# Nanobody changes at the helix and strand face of a bacterial SCP2 domain

The target was a bacterial SCP2 sterol-binding domain-containing protein, or possibly one domain of it. The site combined a helix near its N-terminus with a short strand and the loops on either side.

Target sequence: MSFETILKSIQDRAATNGPLGAKLKFDFGNSQLIHLDGSGGGNIVSTEDKEADCTVNVSLADLEGVMNGSINPMMAFMTGKIKVKGDMGVVMKLQGLLK

The binder was a 124-residue nanobody (VHH), numbered here sequentially along its chain rather than by an antibody scheme.

Starting sequence: QVQLVESGGGLVQAGDSLRLACAASGITGIILLMGWFRQAPGKEREYIARIEWLTGRTYYADSVKGRYTISRDNAKNTAYLQMNSLKPEDTANYYCAASTRYTIGTGPEAYQYWGQGTQVTVSS

Here is the predicted structure of the unmutated complex.
């Protein structure tokens, strides 16, 4: 699964949702990441490695599966497909973004 | 260092068409947005058009909708503004803008990098 495809999807979701209320970073490994700053009046998406309230370590394939509904996010978390560092309260906000 | 260089401005007559280009260089990240603004003497800078770099989606201000088209060439990191049916009130300095950050807002604050501008003058 391509990084650009995931980036397009996150960009679209950020545009159609209200502000996340936090700073979130997806870290896919291999120096690939997506930063979402939803702490202001809207969502700002970039590929800059900036500070975040919550960092989600996940593969591109697994994130695609969560976003398209083929992977249950709770099961992905429990099985280690998704690892979260930082403010766990952000995880609840992430559910709205990933639907 | 990111530089945006506009070209294609000039003097034309009302009803003419003109195509502006904006070449971006020195990019260290992924461009996510490019856009065009214009500023006439004594007026505030006006949003004209923007393009989402990855999707190719385009957006236009009502003042130019139907007459202007924004497009891109990914291989050249270049955005274009095709301006048709030009009017004297389109006379302005036209600025290219770009960002490696995506946001939905259309104002100048959405953009990190700006060109120096290219003058378009439309005579009656």
């Amino acid at each position: 699964m391509s990084f650009e495809t995931i980036l397009k999807s996150i960009q679209d979701r950020a545009a159609t949702n209200g502000p996340l209320g936090a700073k979130l970073k997806f870290d896919f490994g291999n120096s690939q990441l997506i930063h979402l700053d939803g702490s202001g009046g809207g969502n700002i998406v970039s590929t800059e490695d900036k500070e975040a309230d919550c960092t989600v370590n996940v593969s591109l394939a697994d994130l695609e599966g969560v976003m398209n509904g083929s992977i249950n996010p709770m099961m992905a978390f429990m099985t280690g497909k998704i690892k979260v560092k930082g403010d766990m309260g952000v995880v609840m906000k992430l559910q709205g973004l990933l639907k | 260092q990111v530089q945006l260089v506009e070209s294609g401005g000039g003097l034309v007559q009302a009803g003419d068409s003109l195509r502006l280009a904006c070449a971006a260089s020195g990019i260290t990240g992924i461009i996510l947005l490019m856009g065009w603004f214009r500023q006439a003497p004594g007026k505030e800078r006006e949003y004209i058009a923007r393009i989402e770099w990855l999707t190719g989606r385009t957006y236009y201000a009502d003042s130019v909708k139907g007459r202007y088209t924004i497009s891109r060439d990914n291989a050249k990191n270049t955005a274009y503004l095709q301006m048709n049916s030009l009017k004297p009130e389109d006379t302005a300095n036209y600025y290219c803008a770009a960002s490696t950050r995506y946001t939905i807002g259309t104002g100048p604050e959405a953009y990190q990098y700006w060109g120096q501008g290219t003058q378009v003058t439309v005579s009656s």

Every structure and binding outcome here came from prediction, with nothing measured in the lab.

At the start, the binder's CDR2 lay against the target helix: L54 packed on L7 and K8, T55 touched K8, and R57 formed a salt bridge with D12. CDR3 spanned helix and strand. Its R101 paired with target E48, Y102 made a backbone hydrogen bond to target V45, and I104 rested on target A15. Each trial modified the running best and was compared with it.

## CDR3 beside the target strand

Trial 1 made the change T100V, which ranked higher and became the running best. The binder's threonine had only grazed target V45, S46 and E48, whereas valine packed against E48. The two side chains are similar in shape, so replacing a hydroxyl with a methyl may have suited the nonpolar stem of that glutamate.

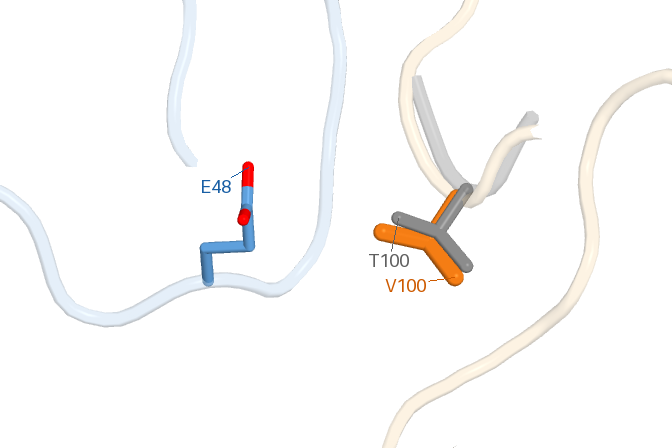
T100V beside target E48, with the old side chain in gray, the new one in orange and target residues in blue. Here and below, any dashes link polar atoms that lie close in one sampled model; only those that persist from model to model count as bonds in the text.

## CDR2 and the target helix

In trial 2, L54A was predicted to bind far more weakly. In the running best, the binder's leucine lay against target E4, L7 and K8, where it could meet both a hydrophobic side chain and the carbon stems of charged ones. The alanine variant could not be placed with confidence, plausibly because a methyl group was too short to cover this patch.

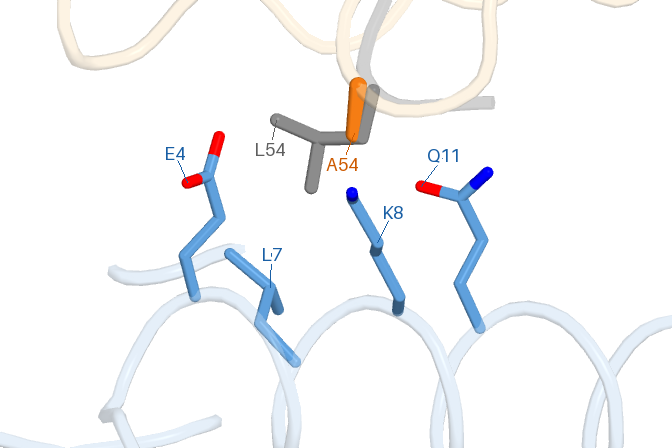
L54A laid onto the earlier design's pose, with target E4, L7, K8 and Q11.

Trial 3 put tryptophan at the same position, and L54W ranked far lower. No reliable binding arrangement emerged to replace leucine's packing on E4, L7 and K8. With both a smaller and a larger side chain faring badly, fit seemed to matter more than hydrophobic bulk.

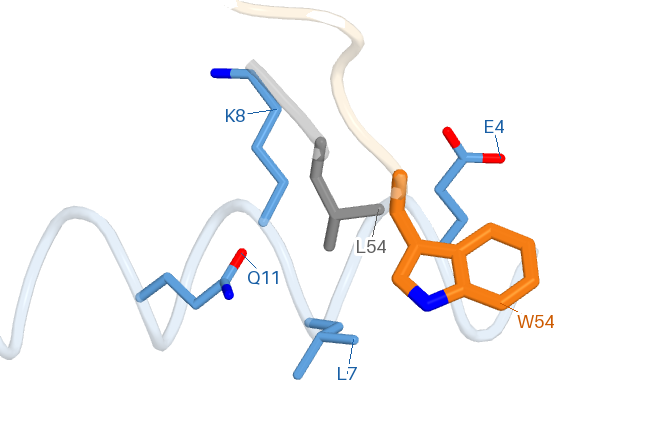
L54W near target E4, L7, K8 and Q11.

Trial 4 combined L32V/L54I/V100T, and predicted binding fell sharply. These changes shortened a CDR1 residue that skimmed target L7, Q11, V45 and S46, moved the branch point of the side chain at 54, and undid the valine that packed on E48. The modelled complex was too uncertain to show which mattered most.

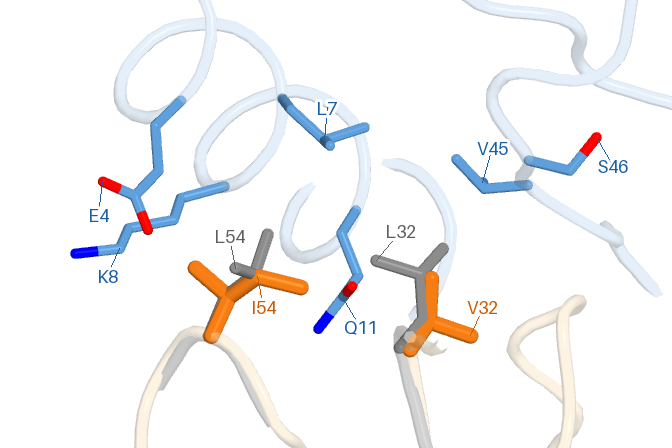
L54I and L32V laid onto the earlier design's pose, with target E4, L7, K8, Q11, V45 and S46.

With L54Y/R57Y, trial 5 ranked far below the running best. It replaced both the leucine on the helix and the arginine paired with target D12, and gave no trustworthy pose. Tyrosine cannot supply arginine's positive charge, but either change could have been responsible.

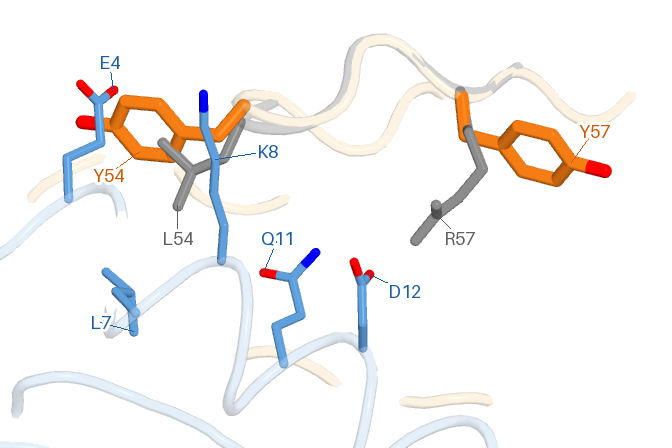
L54Y and R57Y laid onto the earlier design's pose, with target E4, L7, K8, Q11 and D12.

Trial 6 changed that arginine alone, and R57N was predicted to bind much more weakly. The salt bridge with D12 disappeared, and the shorter, neutral asparagine found no lasting partner on the target. The binder's E52 had sat close to D12 from the start, so arginine may also have offset repulsion between those acids.

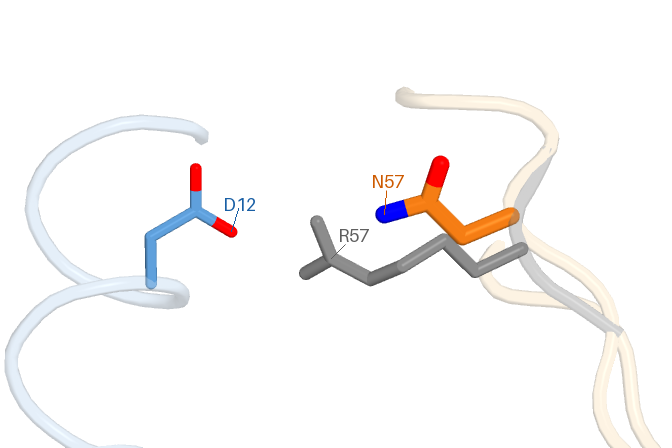
R57N near target D12.

L54Y on its own, in trial 7, ranked far lower. Leucine's packing on E4, L7 and K8 again gave way to an uncertain placement. This change was therefore enough to cause a large drop even with R57 intact, perhaps because a flat ring fitted the helix surface poorly.

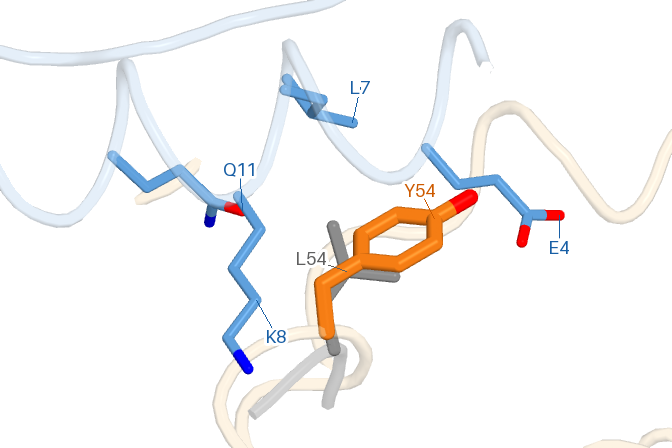
L54Y near target E4, L7, K8 and Q11.

## CDR3 across the strand and helix

Trial 8 introduced R101S, and the design ranked much lower. The binder's arginine had packed on target I44 and E48 and formed a salt bridge with E48, despite the like charge of target K50 nearby. Serine only brushed this stretch, and the binder's L54 also lost its packing on E4. The arginine's reach and charge appeared to outweigh any repulsion from K50.

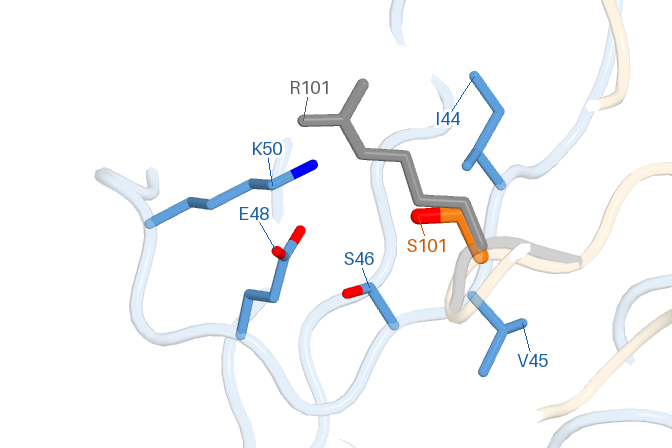
R101S with target I44, V45, S46, E48 and K50.

For trial 9 the changes were L54H/Y102F, and predicted binding was far weaker. The binder's Y102 had packed on target Q11 and A15 while its backbone bonded to V45. Phenylalanine could in principle do the same, but no dependable pose was available to check. Histidine at the sensitive position 54 was a plausible culprit, though it was not tested alone.

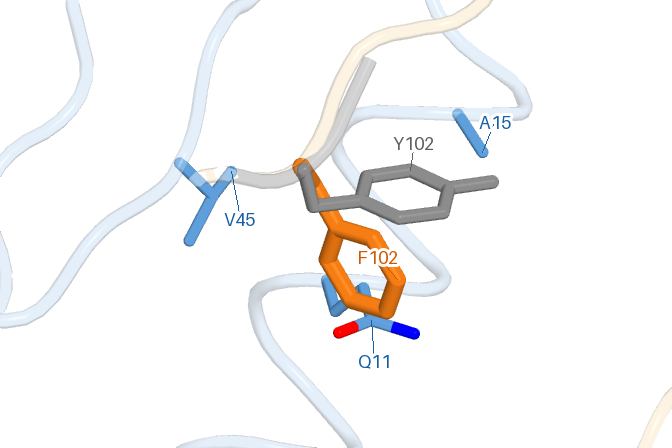
Y102F laid onto the earlier design's pose, with target Q11, A15 and V45.

Trial 10, V100I/Y102G, fell far down the ranking. Isoleucine enlarged the side chain next to target E48, while glycine removed the ring that lay on Q11 and A15. Glycine can still make backbone hydrogen bonds, but its flexibility may have loosened the pairing with V45. The prediction left the binder's position unresolved, and the two effects could not be separated.

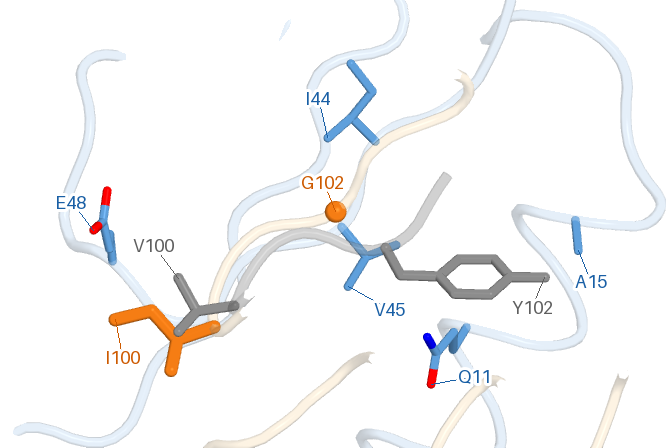
Y102G and V100I with target Q11, A15, I44, V45 and E48.

In trial 11, I104T was predicted to bind more tightly, and it joined V100 in the running best. Both the old and new side chains packed on target A15, so the contacts did not explain the gain. They did suggest that a smaller, partly polar residue could maintain this contact.

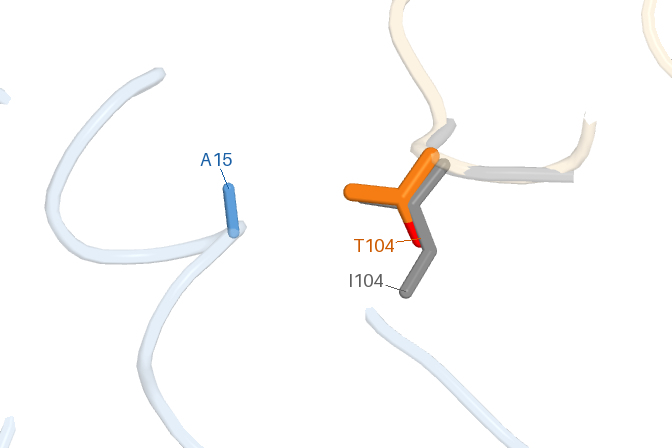
I104T beside target A15.

## CDR1 and the CDR3 loop

Trial 12 tested L32I, which ranked far lower. The binder's leucine had made only glancing contact with target L7, Q11, V45 and S46, yet the isoleucine variant had no convincing placement. Such light contacts hardly explained so large a drop. Branching closer to the backbone may have disturbed the shape of CDR1.

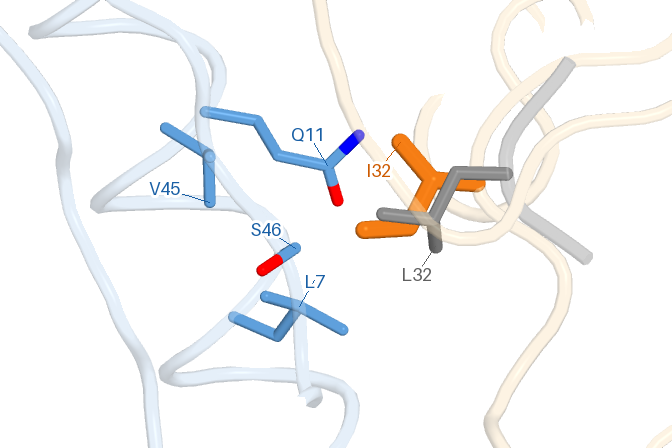
L32I with target L7, Q11, V45 and S46.

The three changes of trial 13, G29K/G105R/T106L, ranked higher and were all carried forward. None of the original residues had held a stable contact with the target. Afterwards, the binder's K29 grazed target T47 and R105 grazed I44, while L106 still made no steady contact. Added positive charge or altered loop shape might have helped, but these slight contacts singled out no cause.

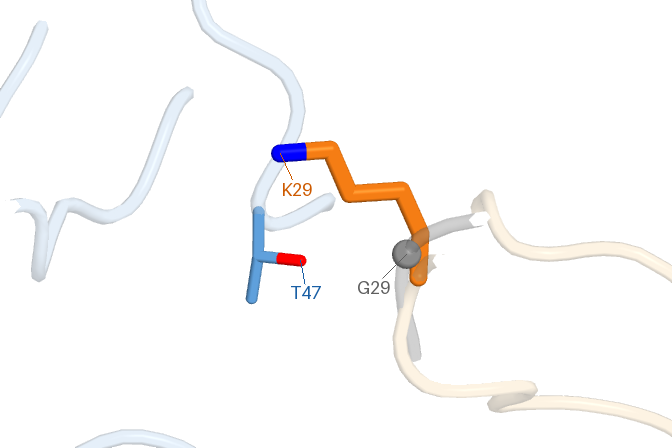
G29K near target T47.

Trial 14 paired I30D/Y102R and was predicted to bind far more weakly. It put an acid where the binder's I30 had packed on target F3, and a flexible, charged chain where Y102 had covered Q11 and A15. Either could have spoiled the packing, and the model was too uncertain to distinguish them.

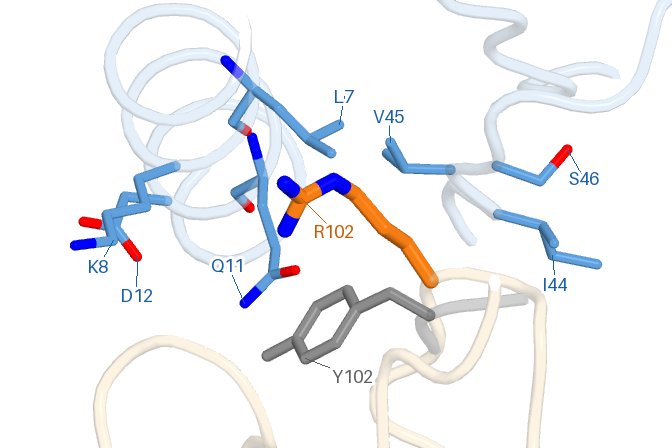
Y102R laid onto the earlier design's pose, with target L7, K8, Q11, D12, I44, V45 and S46.

Y102F/T104F came in trial 15 and ranked much lower. The binder's F102 kept the packing on Q11 and A15 and the backbone bond to V45, and F104 still rested on A15. Elsewhere, L54 lost its packing on target K8, hinting at a shift along the helix. The local contacts did not account for the drop, and neither change was isolated.

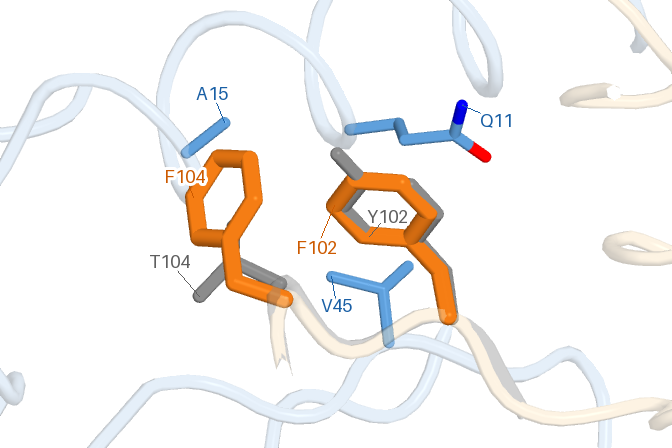
Y102F and T104F with target Q11, A15 and V45.

## CDR2 on the helix again

In trial 16, R57T ranked lower. Like asparagine earlier, threonine gave up the salt bridge with target D12 and made no stable contact in its place. The binder's I30 gained packing on target L7, but evidently not enough to compensate. The drop was milder than for R57N, although the running best had changed in between.

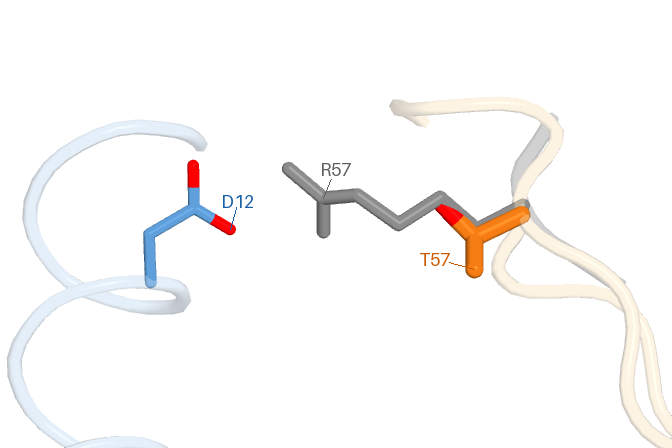
R57T near target D12.

Predicted binding was far weaker with L54F in trial 17. Phenylalanine packed on target E4 but lost leucine's contacts with L7 and K8, and the binder's V100 no longer packed on E48. This supported the inference that a rigid ring could not follow the helix as leucine did, and that a poor fit here could disturb CDR3 too.

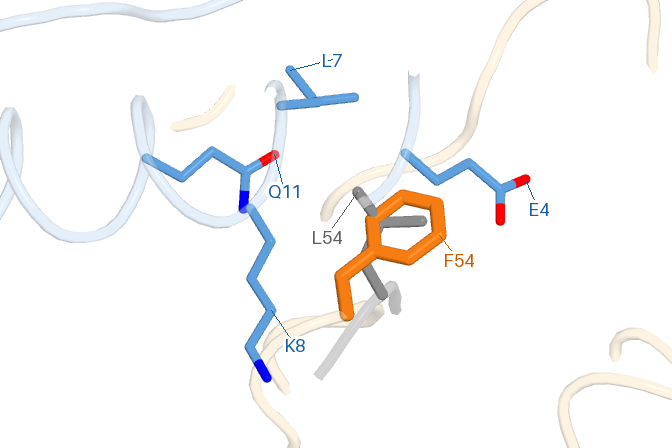
L54F with target E4, L7, K8 and Q11.

## CDR3 and the target's glycine-rich loop

Trial 18 brought in V100Y/T104Y, which ranked higher and became the running best. The binder's Y104 left A15 to pack along target G41, G42, N43 and I44, with a hydrogen bond to the backbone of G41. Glycines leave the backbone exposed, which can suit a flat ring carrying a hydroxyl. Y100 only skimmed V45 and S46, giving up valine's packing on E48.

Elsewhere in the binder, R101 lost its packing on E48 but kept the salt bridge, while I30 gained contact with target E4 and L7, and L32 with L7. The new loop contacts offered an attractive explanation, but neither tyrosine was tested alone.

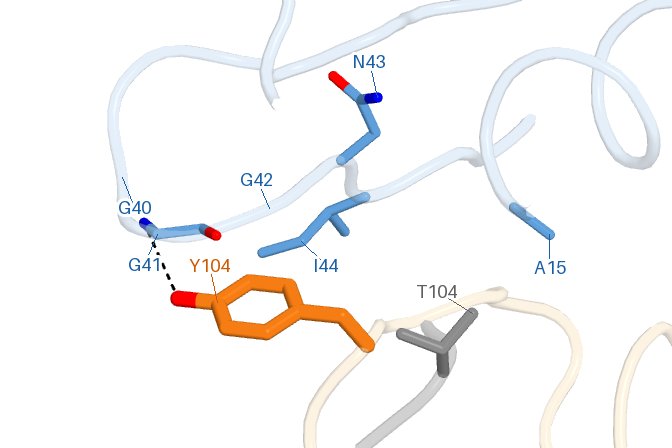
T104Y with target A15, G40, G41, G42, N43 and I44.

## What the target wants from a binder

The best design overall came from trial 18 and carried G29K/T100Y/I104Y/G105R/T106L relative to the start. It ranked far higher than the starting nanobody, and its predicted interface was confident.

Final sequence: QVQLVESGGGLVQAGDSLRLACAASGITKIILLMGWFRQAPGKEREYIARIEWLTGRTYYADSVKGRYTISRDNAKNTAYLQMNSLKPEDTANYYCAASYRYTYRLGPEAYQYWGQGTQVTVSS

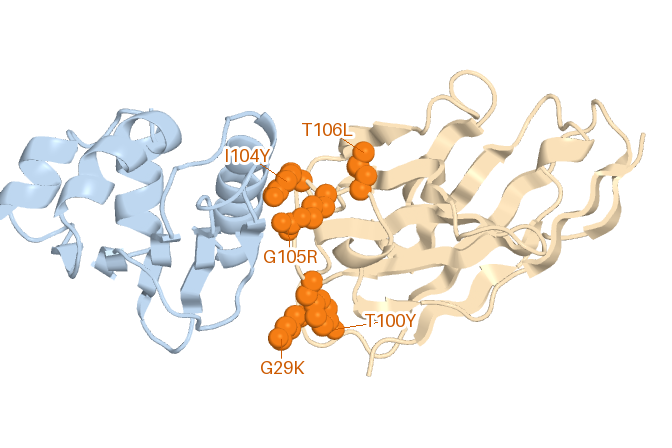
The final complex, with the target in pale blue, the binder in pale orange and side chains that differ from the start as orange spheres.

On the target helix, the predictions favored aliphatic side chains of a particular shape. The binder's L54 covered E4, L7 and K8, I30 lay on F3, E4 and L7, and L32 reached L7 and V45. They also favored long, positive side chains opposite the target's acids, with R57 on D12 and R101 on E48.

Along the strand and glycine-rich loop, the favored design used Y102 to pack between helix and strand while bonding to the V45 backbone, T103 to touch I44, and Y104 to reach G41. Every design that replaced Y102 ranked far lower, though each carried another change. Positions 100 and 104 were more tolerant, appearing as either small branched residues or tyrosines in designs that ranked higher.

The predictions argued against alanine or aromatic rings at binder position 54, isoleucine at 32, and short neutral replacements for R57 or R101.